# Shaping a nanobody against the glycerol operon regulatory protein

The target was the glycerol operon regulatory protein from a bacterium of the Terrabacteria group, and the sequence used may represent one domain of it.

Target sequence: MSNGVEAGRDGALIRSVDRAVAILDVLAVGGWKAGAEVARELGVHRSTALRLLATLERHGLVERDRRTAKYRLGGRLVQLASAVRGEADLRLAARPVCEALARTVSETVTLDVLDGDEIVPVEQALGSTSVVSVNWLGTRSPAHCAASGKVILAFGPEAIRSRFLTRPLERRTSRTIVDRAQLESQLDAALAAGYAHTTEELEVGLSAIAAPVRAPGGDVVAALDVSGPAHRFGDESLRELVARTREAADDLSRRLGYRPQARARDVPKT

The site combined a helical surface, including F155, E158, E184, D188, L191 and A192, with strand residue R214 and the loops around G217–D219 and Y258–A264. The binder was a 113-residue nanobody. Numbering runs sequentially along each chain and follows no antibody scheme.

Starting nanobody: QVQLQESGGGLVQAGGSLRLSCAASGNTSRTKPMGWYRQAPGKEREFVAAIFSSGSTLYADSVKGRFTISRDNAKNTVYLQMNSLKPEDTAVYYCASLNYGYWGQGTQVTVSS

All structures and binding effects here were computed rather than measured, and they may be mistaken.

In the starting model, the nanobody's CDR3 loop lay against target F155, L191, R214 and both loop regions. CDR1 reached L191, CDR2 met E158, D188 and L191, and framework residues touched A192, R263 and A264. Each mutant was compared with the incumbent, the best design up to that point. Mutations always refer to nanobody residues.

## L98->S and Y100->E

With L98->S and Y100->E in CDR3, predicted binding was far weaker. L98 had rested against target L191 while its backbone hydrogen-bonded to R214, and Y100 had lain against target D219. The mutant could not be placed reliably, so its contacts were unknown. Serine probably offered too little nonpolar surface to L191, and glutamate may have been repelled by D219.

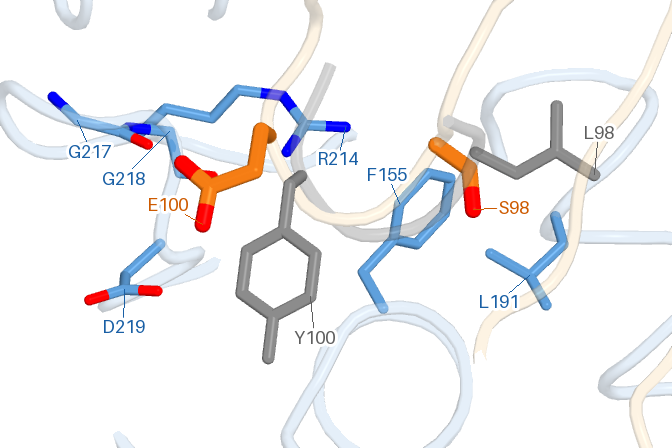
L98->S and Y100->E laid onto the earlier pose near target L191, R214 and D219, with old side chains gray, new ones orange and target residues blue. Dashes in these pictures mark polar contacts in a single prediction; the description keeps to bonds found in a majority of the models.

## L98->P and Y100->P

Changing the same positions by L98->P and Y100->P was expected to hurt greatly. No dependable binding geometry emerged. Proline restricts the backbone and lacks an amide hydrogen, which could be costly in a loop that bound target R214 through its main chain.

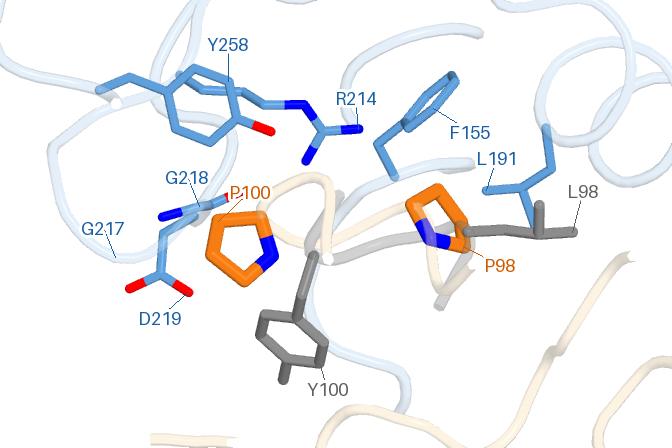
L98->P and Y100->P laid onto the earlier pose near target L191, R214, D219 and Y258.

## L98->F and G101->E

The CDR3 pair L98->F and G101->E gave much weaker predicted binding. The mutant's position on the target was uncertain. Phenylalanine kept position 98 hydrophobic but may have been too bulky beside target L191. G101 had made a backbone hydrogen bond to target Y258, and a glutamate side chain might have crowded that close approach.

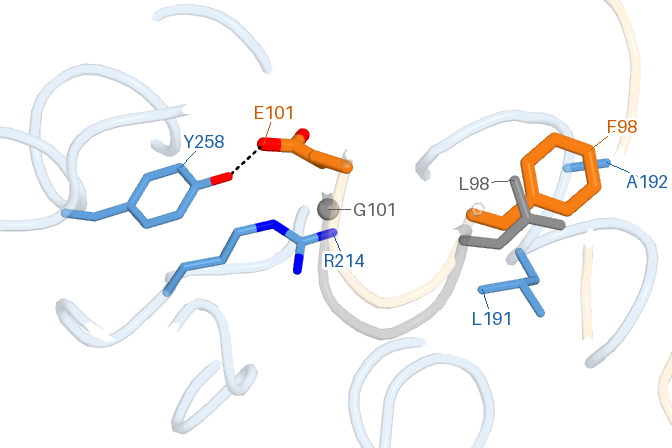
L98->F and G101->E with target L191, A192, R214 and Y258.

## F52->M and S54->D

In CDR2, F52->M with S54->D was expected to hurt badly. F52 had covered target D188 and L191, while S54 only grazed E184. The modelling found no convincing arrangement for the mutant. Plausibly, flexible methionine replaced the flat ring poorly, or aspartate brought negative charge too near an acidic surface.

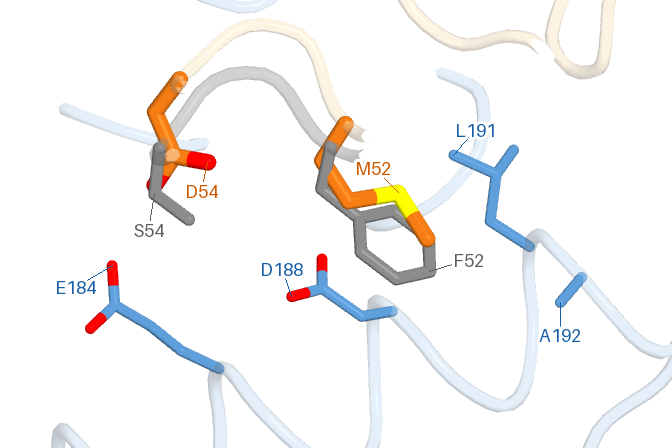
F52->M and S54->D with target E184, D188, L191 and A192.

## S53->D and G101->P

Predicted binding became far weaker with S53->D in CDR2 and G101->P in CDR3. The complex was too uncertain to inspect. S53 had hydrogen-bonded to target E158, where aspartate would set two acids together. Proline at 101 could also have distorted the backbone that met target Y258.

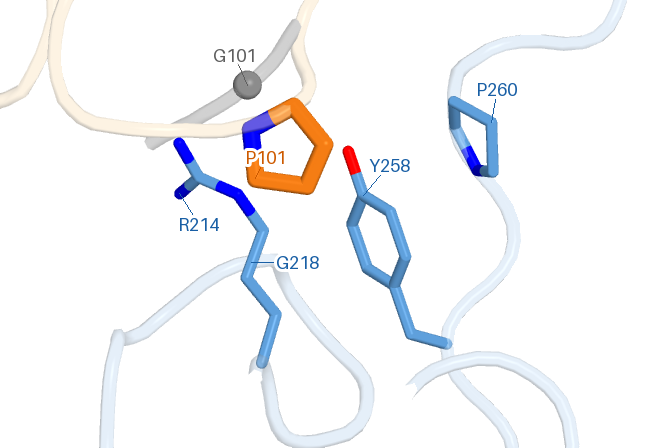
G101->P laid onto the earlier pose near target R214, G218, Y258 and P260.

## L58->Y and G101->D

Combining L58->Y in CDR2 with G101->D led to much weaker predicted binding. Again the mutant had no trustworthy placement. L58 had only brushed target A189 and A192, and tyrosine need not have fitted there. Aspartate may have disturbed the approach of position 101 to target Y258, although the two effects could not be separated.

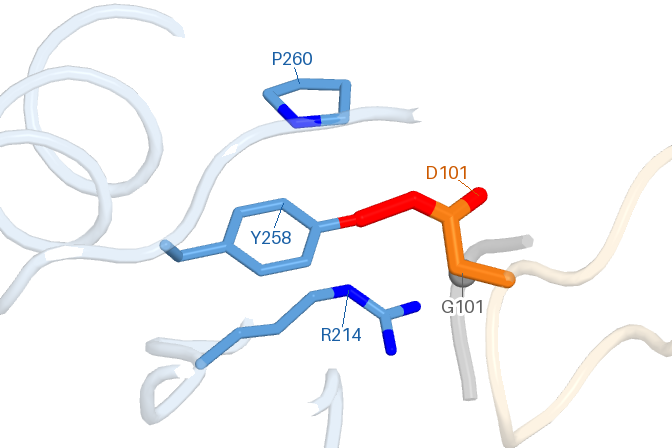
G101->D with target R214, Y258 and P260.

## P33->Y and G101->A

P33->Y in CDR1, together with G101->A, was expected to hurt. Y33 touched target L191 as proline had, but A101 lost the backbone hydrogen bond to Y258 and made only glancing contact with it and R214. Nanobody L98 also lost its bond to target R214, and Y102 its bond to the G217 backbone.

Elsewhere, nanobody K32 gained a salt bridge with target E158, while nanobody R45 came close to the similarly charged target R263. The pattern suggested that even a methyl group at 101 could unsettle CDR3, though the larger residue at 33 may have contributed.

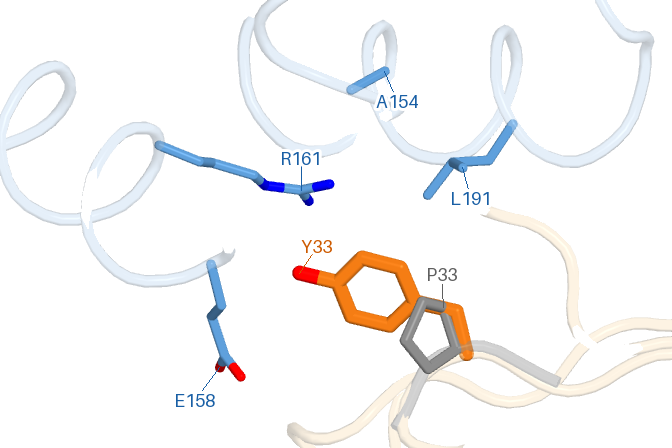
P33->Y with target A154, E158, R161 and L191.

## S54->M and N99->G

The mutant carrying S54->M in CDR2 and N99->G in CDR3 had far weaker predicted binding. Its contacts could not be established. N99 had leaned on target F155 and bonded to R214 through its backbone. Glycine removed that side chain and probably loosened the loop, while the effect of methionine near target E184 remained unclear.

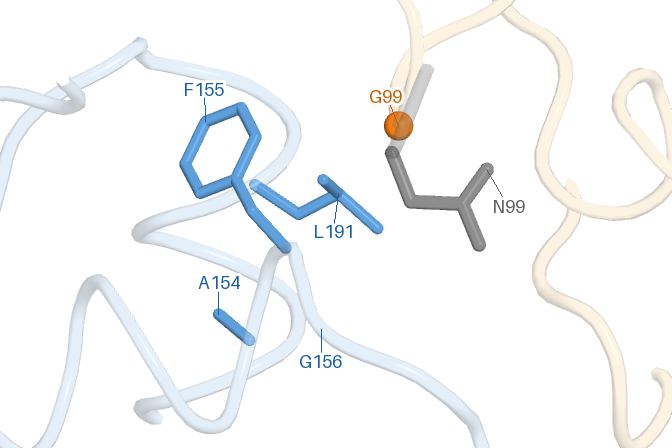
N99->G with target A154, F155, G156 and L191.

## F52->P and Y102->T

Replacing two aromatic residues, by F52->P in CDR2 and Y102->T in CDR3, was expected to hurt severely. No well-defined complex resulted. Proline was unlikely to cover target D188 and L191 as F52 had. Threonine kept a hydroxyl but probably lacked the reach of Y102, which had bonded to the target's G217 backbone and rested on Q261.

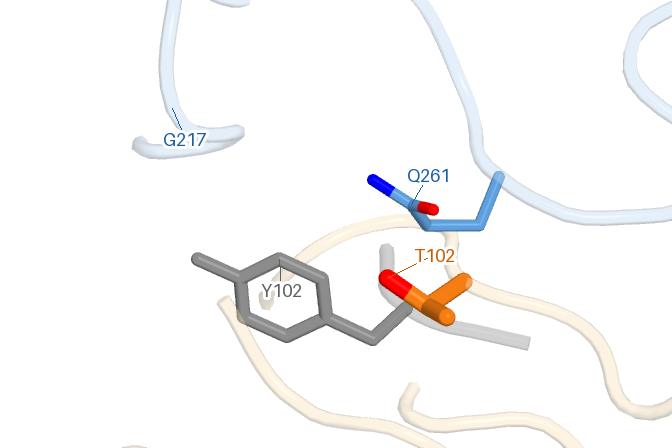
Y102->T with target G217 and Q261.

## L98->I and N99->S

Predicted binding was weaker after the conservative CDR3 mutations L98->I and N99->S. I98 still met target L191, and both positions kept their backbone bonds to R214. S99, however, no longer touched target F155. That loss was the most visible explanation, although isoleucine's different branching could also have mattered.

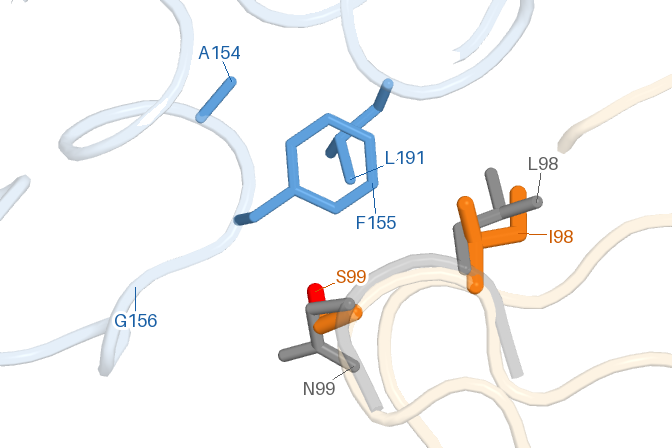
L98->I and N99->S with target A154, F155, G156 and L191.

## P33->N and N99->T

With P33->N and N99->T, predicted binding was stronger, and this mutant became the incumbent. N33 kept the contact with target L191, while T99 kept both the F155 contact and the backbone bond to R214. Since the partners were unchanged, the contacts did not explain the gain. Threonine's methyl group may have suited the F155 ring, which serine had failed to reach, but neither mutation was tested alone.

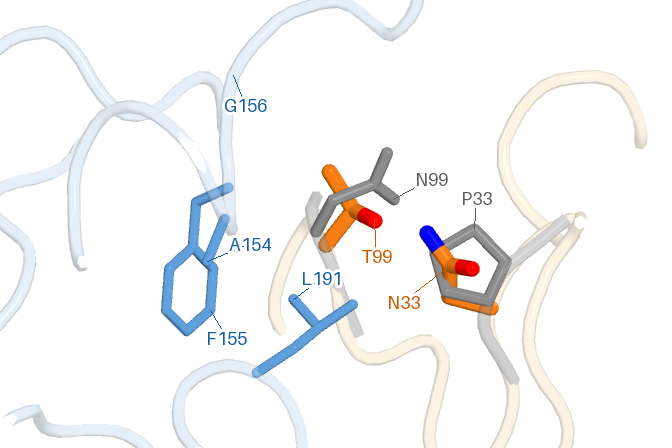
P33->N and N99->T with target A154, F155, G156 and L191.

## L58->Y and T99->M

Adding L58->Y and T99->M to the new incumbent was expected to hurt greatly. The mutant could not be positioned with any certainty. Methionine may have been too long for the space beside target F155. However, L58->Y had also appeared in an earlier mutant with much weaker predicted binding, so tyrosine near target A189 and A192 was another suspect. The incumbent kept L58 and T99.

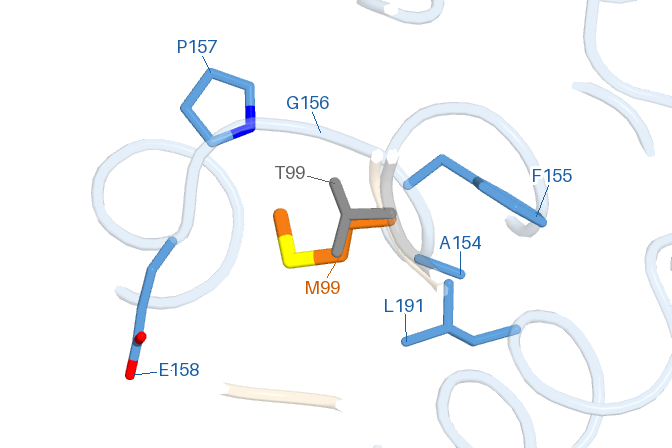
T99->M with target F155, P157, E158 and L191.

## T28->I and Y100->H

T28->I in CDR1 and Y100->H in CDR3 were expected to help, and both were carried forward. Position 28 made no consistent target contact before or after. In the incumbent, Y100 had lain against target G218 and D219, with backbone bonds to R214 and Y258. H100 retained that packing and gained a hydrogen bond to D219, although the two backbone bonds were no longer seen.

Histidine can donate a hydrogen bond to a carboxylate, so it seemed a better partner for D219 than the glutamate tried earlier. An indirect effect of I28 could not be excluded.

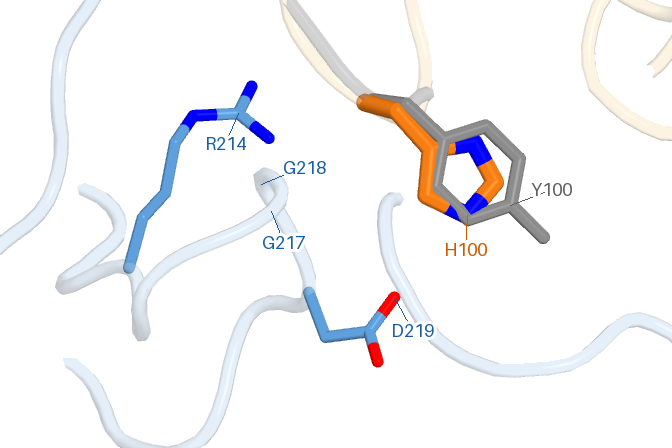
Y100->H, with the old binder laid onto the new pose, near target R214, G217, G218 and D219.

## R30->Q and S56->R

R30->Q in CDR1 and S56->R in CDR2 gave stronger predicted binding, making this mutant the incumbent. S56 had hydrogen-bonded to target D188 at the start but by now scarcely reached it. R56 lay along target E184 and formed salt bridges with both E184 and D188. Q30 kept the hydrogen bond that R30 had made to the target's G217 backbone, while giving up a salt bridge with D219.

The nanobody also shifted on the target. Its Y102 gained packing against target Y258 and P260, and H100 lost its packing against D219. A long, positive side chain between two acids was a plausible source of the gain, but Q30 and the shift may have shared in it.

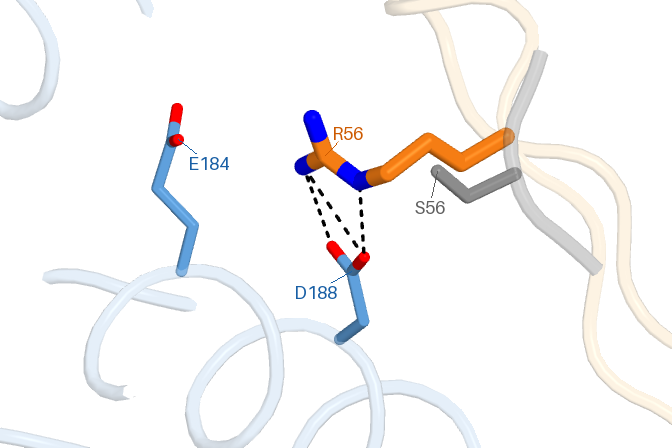
S56->R with target E184 and D188.

## The resulting design

The best design overall carried T28->I, R30->Q, P33->N, S56->R, N99->T and Y100->H. Its predicted binding was far stronger than that of the starting nanobody, and its interface was modelled with confidence.

Final nanobody: QVQLQESGGGLVQAGGSLRLSCAASGNISQTKNMGWYRQAPGKEREFVAAIFSSGRTLYADSVKGRFTISRDNAKNTVYLQMNSLKPEDTAVYYCASLTHGYWGQGTQVTVSS

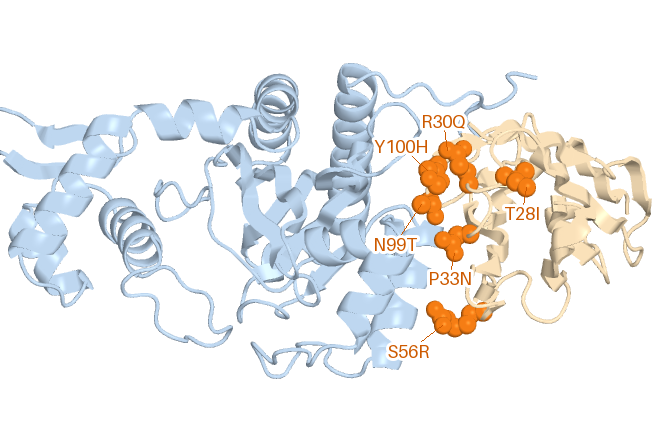
The whole final complex, with the target pale blue, the nanobody pale orange and side chains that differ from the start as orange spheres.

## What this target wants from a binder

The predictions favored a CDR3 whose backbone could bond to target R214 and Y258. They preferred leucine at 98 against target L191, a compact residue at 99 that still reached F155, a hydrogen-bond donor such as histidine at 100 for D219, and glycine at 101. Tyrosine at 102 bonded to the target's G217 and G218 backbone and rested on Y258 and P260.

On the helices, the favored design placed aromatic F52 over target D188 and L191, with N33 also against L191. It met the target's acids with donors and positive charge: S53 for E158, and R56 for E184 and D188. Framework Y37 and F47 held target A192, and R45, Y94 and W103 met A264, but these positions were never varied.

The predictions disfavored mutants with acids near the target's acidic residues, prolines in CDR3, any side chain tried at 101, very small or long residues at 99, tyrosine at 58, or loss of the rings at 52 and 102. Because mutations came in pairs, each of these preferences remained an inference.